Substitutions in a nanobody designed against a cyanobacterial phasin domain

A glutamate projects from a helix at one end of the chosen site, with a leucine beside it and further glutamates, a lysine and small residues farther along. The target was a phasin domain-containing protein from Cyanophyceae, and the binder was a 112-residue nanobody. All structures were predicted, and all outcomes were computed from them rather than measured.

Target sequence: MEENSMPHEVAKERTQLAMEHARLAERHGMQLVERGKTLQQSASSQAAGQFIERQGELVQQHAKNAFELAKTAFESSGEAANQAYEASVEEHSKATEEYTKAIREFAELAQDHIEQSQARIKEVK

Starting nanobody: EVQLVESGGGLVQAGGSLRLSCVASGIDISDAPMAWYRQPPGNERDWVATIGSGFTLYADSVKGRFTVSRDNAKNTLYLQMNSLEPEDTATYYCWDFQNKIWGQGTLVTVSS

Here is the predicted structure of the unmutated complex.
Amino acid sequence: MEENSMPHEVAKERTQLAMEHARLAERHGMQLVERGKTLQQSASSQAAGQFIERQGELVQQHAKNAFELAKTAFESSGEAANQAYEASVEEHSKATEEYTKAIREFAELAQDHIEQSQARIKEVK
Amino acid sequence: EVQLVESGGGLVQAGGSLRLSCVASGIDISDAPMAWYRQPPGNERDWVATIGSGFTLYADSVKGRFTVSRDNAKNTLYLQMNSLEPEDTATYYCWDFQNKIWGQGTLVTVSS
Repeated sequence: MEENSMPHEVAKERTQLAMEHARLAERHGMQLVERGKTLQQSASSQAAGQFIERQGELVQQHAKNAFELAKTAFESSGEAANQAYEASVEEHSKATEEYTKAIREFAELAQDHIEQSQARIKEVK
Repeated sequence: EVQLVESGGGLVQAGGSLRLSCVASGIDISDAPMAWYRQPPGNERDWVATIGSGFTLYADSVKGRFTVSRDNAKNTLYLQMNSLEPEDTATYYCWDFQNKIWGQGTLVTVSS
């Protein structure tokens, strides 16, 4: 049996880092929303833009939840801090999942533009 | 001027239920992080539950038996306590994380 079989209280430094990372994730979500809106100004990218905007909103929501949970962990002790911190990590993971979906959509849009440009060049020749 | 007032405590038989209230005045607790704590006689204050804008958290000892909630229109935090056990005997306090204030407490006694 290990000496440290009982859960340790999460360190304040770790909860502070979680707050910082959640703030960054929220900013990334906001940037996705803005880029999604920009893409909607063009008919060829309107659907991708709508999707990216929705994913950006989801990233923001999960990031805000992660921040509140991390702050609650920082302001708590013992079991309360540990449970809030673990919930914060889970919300941050959800933000990352939604962010990844948006990045994949950007990559697909970029590849479509490359393929269209190549096809157009071949036709002109 | 800013205060939290708990109520609803009392004597109850094991297996029974109680609903505690925490009415806030001088501050708005809508969507704010709030918690319930309890202090058993002769012991340290223990965390019971936390409620935030989009989450609730529970101590393992009460999970499945207690439910924290709030009514923003009444500026009131609730703790529904079911399947009460003698070990739940304590003075129950609400806590406001943002303003860092405690209520005065309400006593719950669970007899066997």

Numbering runs sequentially along each chain, not by an antibody scheme, and every substitution was in the binder. Initially, its CDR2 loop spanned the target's Glu68, Leu69, Gln83 and Ala84, while CDR3 lay against Thr72 and Glu75. Binder framework residues Trp47 and Asp60 met the target around Glu79 and Gln83.

Trial 1 changed serine 53 to glycine and leucine 57 to isoleucine, both in CDR2. The serine had made a backbone hydrogen bond with target Glu68, and the leucine had packed against Gln83 and Ala84. Predicted binding was much weaker, and no reliable pose emerged. Isoleucine branches close to the backbone and may have fitted this shallow surface poorly, although the substitutions were not separated.

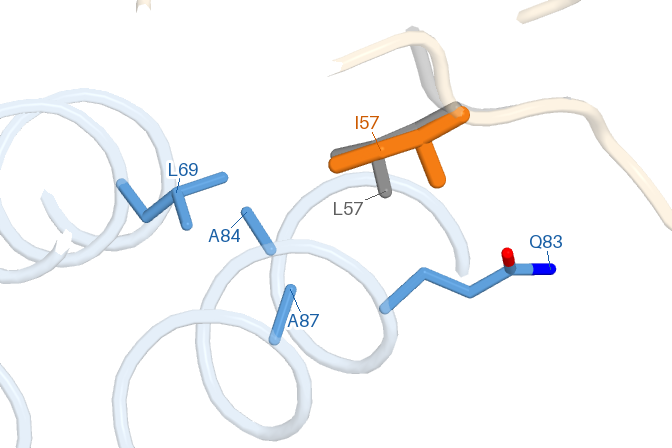
Leucine 57 to isoleucine, overlaid on the earlier pose near target Leu69, Gln83, Ala84 and Ala87, with the old side chain gray, the new one orange and target residues blue. Here and below, any dashes link polar atoms that lie close in one sampled model; the text goes by what most predictions agree on, which may be fewer bonds.

Trial 2 changed serine 53 to leucine and tyrosine 58 to asparagine in CDR2, where backbone hydrogen bonds had reached target Glu68 and Gln83, respectively. Predicted binding was essentially unchanged, and the starting design remained the running best. Leu53 lost the bond and only grazed target Asn65. Asn58 kept its bond, as a main-chain contact can when the side chain changes.

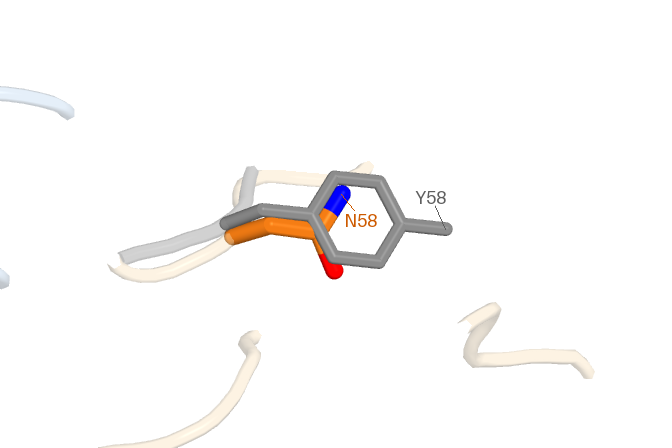
Tyrosine 58 to asparagine, with no target residue near enough to draw.

Trial 3 changed glycine 52 to arginine and alanine 59 to histidine in CDR2. The glycine had brushed target Glu68, and the alanine Glu79 and Gln83. The variant was a poorer predicted binder. Arg52 formed a salt bridge with Glu68 and hydrogen-bonded to its backbone and to Thr72, while His59 remained peripheral. However, binder Phe55 shifted from Glu68 toward Asn65, Leu57 left Gln83, and Asp60 lost its bond to Glu79. The added bulk may have displaced the loop.

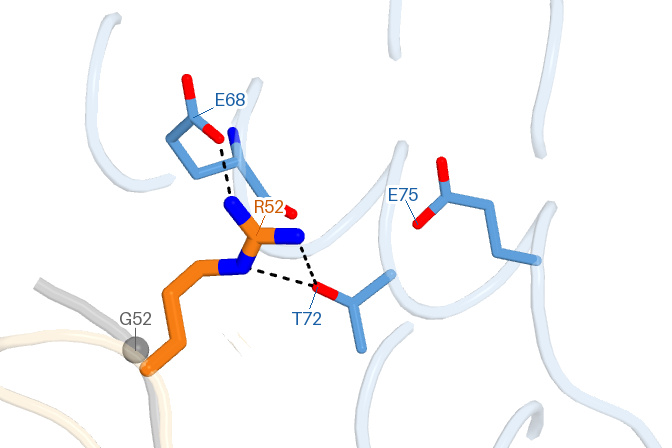
Glycine 52 to arginine, with target Glu68, Thr72 and Glu75.

Trial 4 changed phenylalanine 97 to glutamine and glutamine 98 to aspartate in CDR3. The phenylalanine had packed on target Thr72 and Glu75, whereas the glutamine had no stable contact. Predicted binding was stronger, and this became the running best. Gln97 preserved the packing and added a hydrogen bond to Thr72. Asp98 formed a salt bridge with target Lys71, despite lying near the like-charged Glu75, and binder Lys100 now paired with Glu75. Polar side chains apparently suited this charged stretch, though neither substitution could be credited alone.

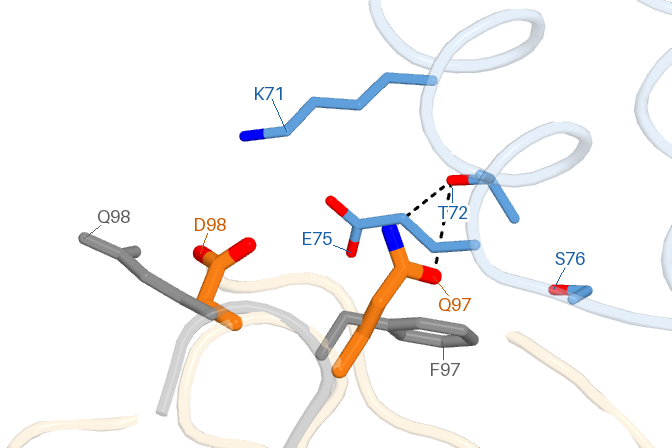
Phenylalanine 97 to glutamine and glutamine 98 to aspartate, with target Lys71, Thr72, Glu75 and Ser76.

Trial 5 changed threonine 50 to valine and phenylalanine 55 to leucine in CDR2. The threonine had lightly touched target Thr72, and the ring had rested on Glu68 and Leu69. The pair was predicted to destabilize the complex severely, leaving no dependable pose. Leucine may have offered too little surface to replace the ring, although losing the threonine hydroxyl could also have mattered.

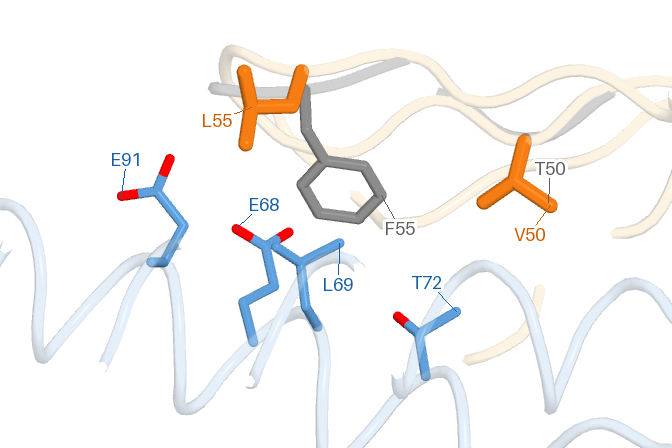
Phenylalanine 55 to leucine and threonine 50 to valine, overlaid on the earlier pose with target Glu68, Leu69, Thr72 and Glu91.

Trial 6 changed aspartate 31 to threonine in CDR1, phenylalanine 55 to leucine, leucine 57 to phenylalanine, and lysine 100 to arginine. On the target, the aspartate had grazed Glu68, the phenylalanine had covered Glu68 and Leu69, the leucine now lay on Leu69 and Ala84, and the lysine had paired with Glu75. Predicted binding was far weaker, and the binder could not be placed reliably. Reshaping both hydrophobic contacts with Leu69 was one plausible cause.

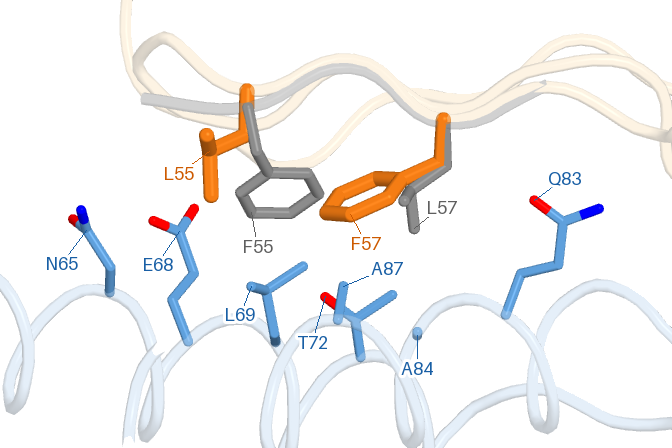
Phenylalanine 55 to leucine and leucine 57 to phenylalanine, overlaid on the earlier pose with target residues including Glu68, Leu69 and Ala84.

Trial 7 changed proline 33 to asparagine in CDR1 and alanine 59 to glutamate. The proline had skimmed target Glu68 and Thr72, and the alanine Glu79 and Gln83. The combination was expected to hurt binding. Asn33 hydrogen-bonded to Glu68, but binder Ser53 lost a bond to that residue and Gln97 stopped packing on Glu75. Glu59 also sat near target Glu79, so charge repulsion may have contributed.

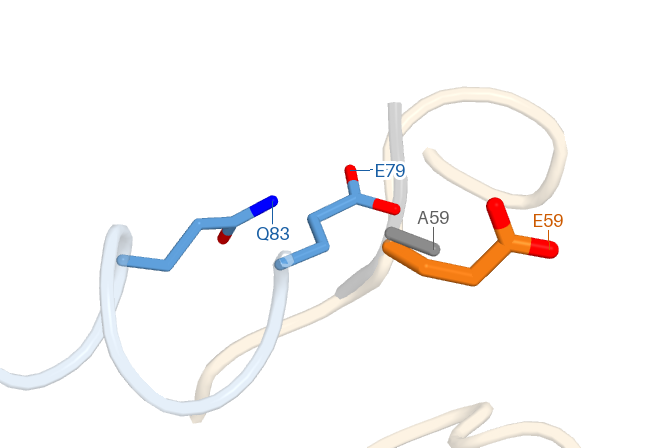
Alanine 59 to glutamate, with target Glu79 and Gln83.

Trial 8 changed tyrosine 58 to lysine and aspartate 98 to methionine. The tyrosine had made the backbone bond to target Gln83, and the aspartate had paired with Lys71. The result was a poorer predicted binder. Lys58 retained the bond, but Met98 found no lasting contact, and the bridge from binder Lys100 to Glu75 also disappeared. Loss of the CDR3 charge pairs was the likelier explanation.

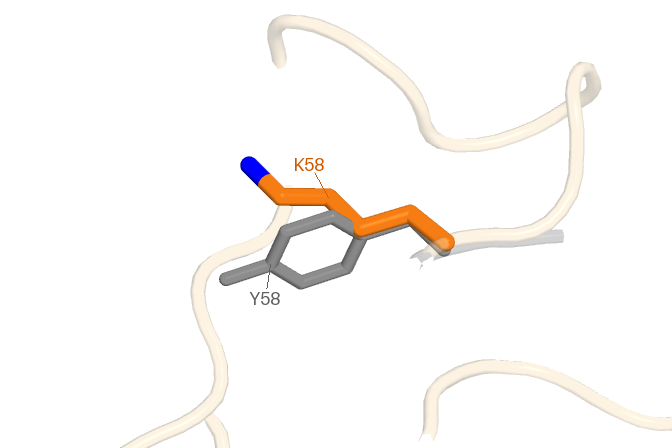
Tyrosine 58 to lysine, with no target residue close enough to show.

Trial 9 changed serine 53 to valine, leucine 57 to isoleucine, alanine 59 to tyrosine, and aspartate 98 to serine. The original residues had, respectively, hydrogen-bonded to target Glu68, packed on Leu69 and Ala84, brushed Glu79 and Gln83, and paired with Lys71. Predicted binding was much weaker, with no credible pose. The cause could not be isolated, but Ile57 recurred from trial 1 and the acidic partner of Lys71 was gone.

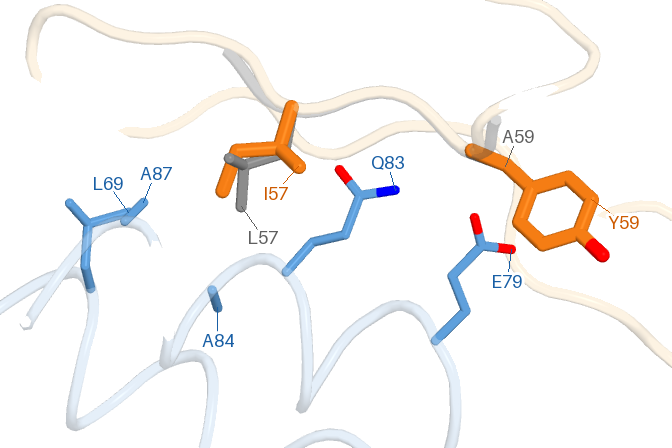
Leucine 57 to isoleucine and alanine 59 to tyrosine, overlaid on the earlier pose with target Leu69, Glu79, Gln83, Ala84 and Ala87.

Trial 10 changed only phenylalanine 55 to tryptophan, where the ring had packed on target Glu68 and Leu69. The substitution was predicted to stabilize the complex and joined the running best. Trp55 kept those contacts, extended onto Asn65 and Thr72, and hydrogen-bonded to Glu68. The indole probably helped by covering more of the helix while offering an NH donor, which phenylalanine and leucine lack.

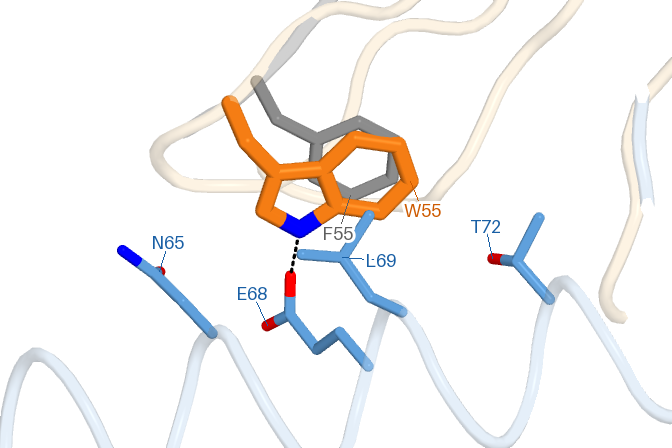
Phenylalanine 55 to tryptophan, with target Asn65, Glu68, Leu69 and Thr72.

Trial 11 changed threonine 50 to alanine, serine 53 to asparagine, glycine 54 to isoleucine, and lysine 100 to glutamine. The threonine and glycine had grazed target Thr72 and Asn65, respectively, the serine had hydrogen-bonded to Glu68, and the lysine had paired with Glu75. The set was expected to hurt binding greatly. Ala50 lost contact, Asn53 kept only the backbone bond, and Gln100 merely brushed Glu75. Ile54 packed on Asn65 in place of binder Trp55. The lost polar contacts may together have outweighed this new packing.

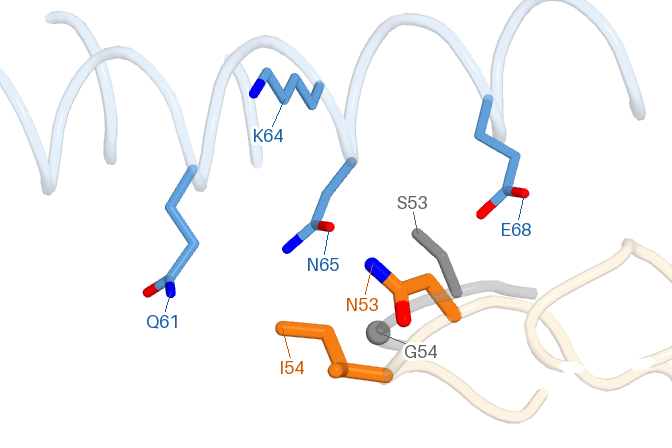
Serine 53 to asparagine and glycine 54 to isoleucine, with target Gln61, Lys64, Asn65 and Glu68.

Trial 12 changed glycine 54 to arginine at the tip of CDR2, which had lightly touched target Asn65. Predicted binding stayed about level, and the glycine was kept. Arg54 packed against and hydrogen-bonded to Asn65 and Gln61, the latter through the target backbone, but binder Trp55 again left Asn65. The gain and loss may have cancelled.

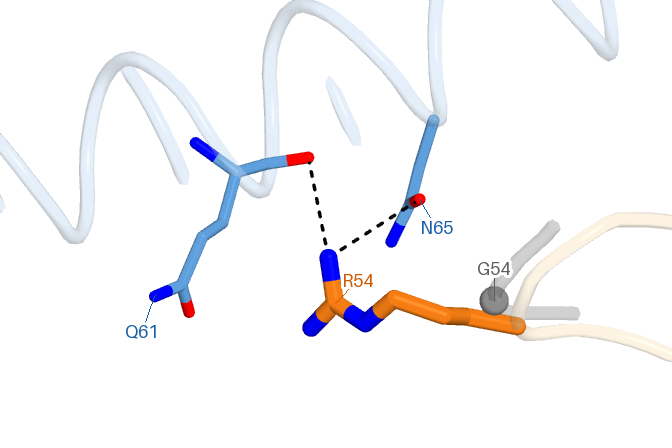
Glycine 54 to arginine, with target Gln61 and Asn65.

Trial 13 changed serine 30 to glutamate and proline 33 to threonine in CDR1, with serine 53 to threonine and glycine 54 to alanine in CDR2. Ser30 had no regular contact, Pro33 and Gly54 had skimmed target Thr72 and Asn65, and Ser53 had hydrogen-bonded to Glu68. The variant was a better predicted binder and became the running best. Thr53 retained the bonds and added packing on Glu68, while the other positions stayed peripheral. That modest difference did not establish which substitution helped.

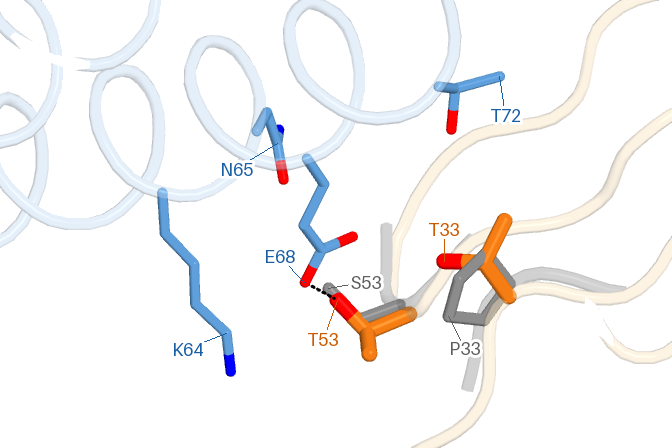
Serine 53 to threonine and proline 33 to threonine, with target Lys64, Asn65, Glu68 and Thr72.

Trial 14 changed tyrosine 58 to phenylalanine at the backbone contact with target Gln83. The effect on predicted binding was neutral, and the tyrosine stayed. The bond persisted, as it had with asparagine and lysine, suggesting that the main chain mattered most here.

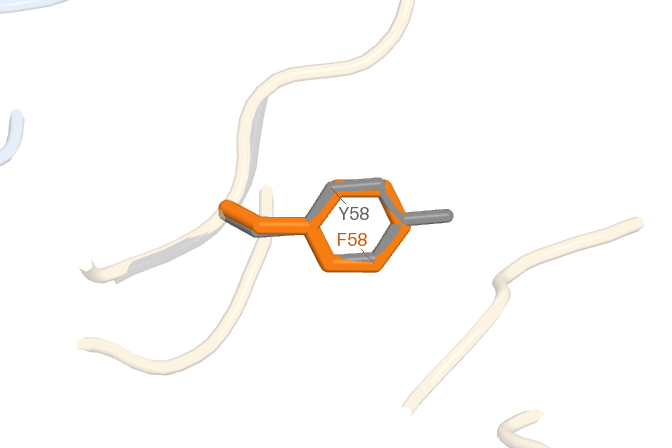
Tyrosine 58 to phenylalanine, with no target residue within drawing distance.

Trial 15 changed threonine 53 to glycine, removing a side chain that had packed against and hydrogen-bonded to target Glu68. Predicted binding was about the same, and the running best stood. Only the backbone bond remained, so the side-chain contacts appeared dispensable. This also pointed toward Ile57 as the problem in trial 1, although the surrounding sequence differed.

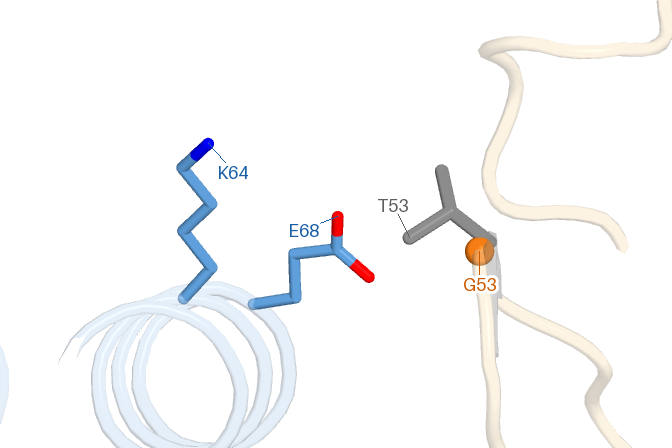
Threonine 53 to glycine, with target Lys64 and Glu68.

Trial 16 changed threonine 33 to proline, restoring the original residue where the threonine had grazed target Thr72. The variant was a comparable predicted binder and was not retained. Pro33 packed on Glu68. Thus neither threonine from trial 13 seemed individually necessary, and the contacts left that gain unexplained.

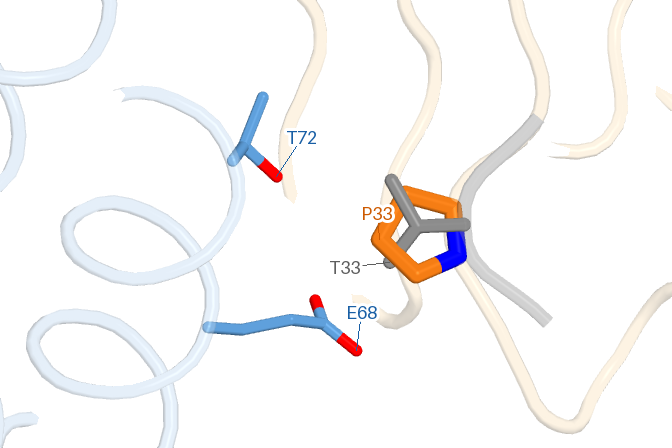
Threonine 33 to proline, with target Glu68 and Thr72.

Trial 17 changed tryptophan 55 to tyrosine and leucine 57 to threonine. The tryptophan had covered target Asn65, Glu68, Leu69 and Thr72 and bonded to Glu68, while the leucine had packed on Leu69 and Ala84. The pair was predicted to destabilize the complex markedly. Tyr55 still packed on Glu68 and Leu69 but hydrogen-bonded to Thr72 instead. Thr57 packed only on Gln83, and binder Thr53 lost its hold on Glu68. Smaller, more polar side chains probably anchored the loop less well.

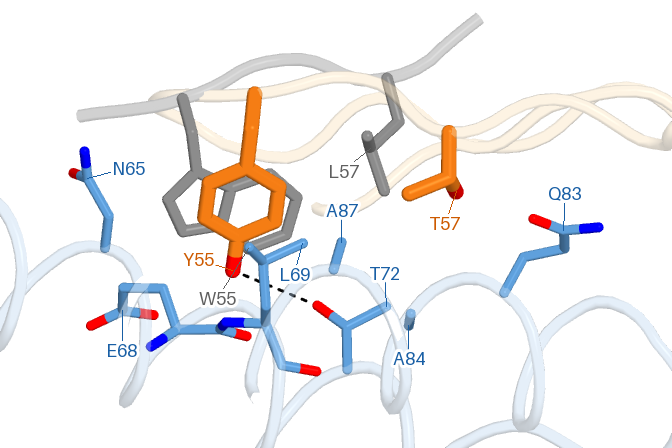
Tryptophan 55 to tyrosine and leucine 57 to threonine, with target residues including Glu68, Leu69, Thr72, Gln83 and Ala84.

The best design overall came from trial 13 and retained the substitutions of trials 4 and 10. Its interface was modelled with confidence, and its predicted binding was far stronger than that of the starting nanobody.

Final nanobody: EVQLVESGGGLVQAGGSLRLSCVASGIDIEDATMAWYRQPPGNERDWVATIGTAWTLYADSVKGRFTVSRDNAKNTLYLQMNSLEPEDTATYYCWDQDNKIWGQGTLVTVSS

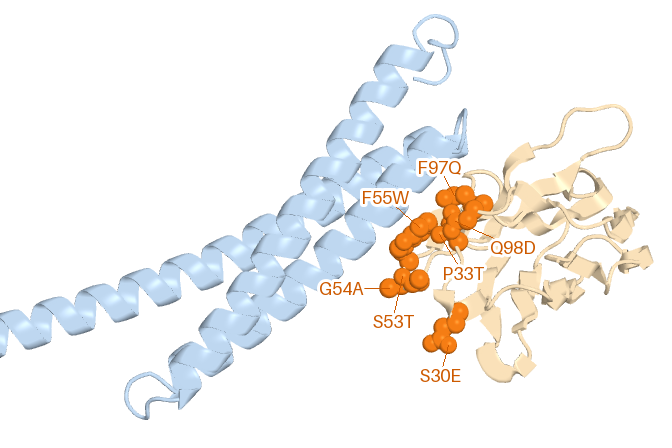
The final complex, with the target pale blue, the binder pale orange and side chains differing from the start as orange spheres.

For this target, the predictions favored a large aromatic residue at binder position 55, best met by tryptophan covering Leu69 and bonding to Glu68. Beside it they favored leucine 57 against target Leu69 and Ala84; every variant replacing it fared far worse, though always with other substitutions. In CDR3 they favored polar complementarity, with Gln97 bonding to target Thr72, Asp98 facing Lys71, and Lys100 facing Glu75. Binder Trp47 and Asp60 completed the interface around target Glu79 and Gln83 but were never varied.

Binder positions 53 and 58 made backbone bonds and tolerated some variety in their side chains. The predictions argued against shrinking position 55, removing the CDR3 charges, or placing bulky or acidic residues at position 59 near target Glu79, although these cautions rested on combined substitutions. Large side chains at positions 52 and 54 gained contacts while existing ones were lost, and brought no predicted benefit.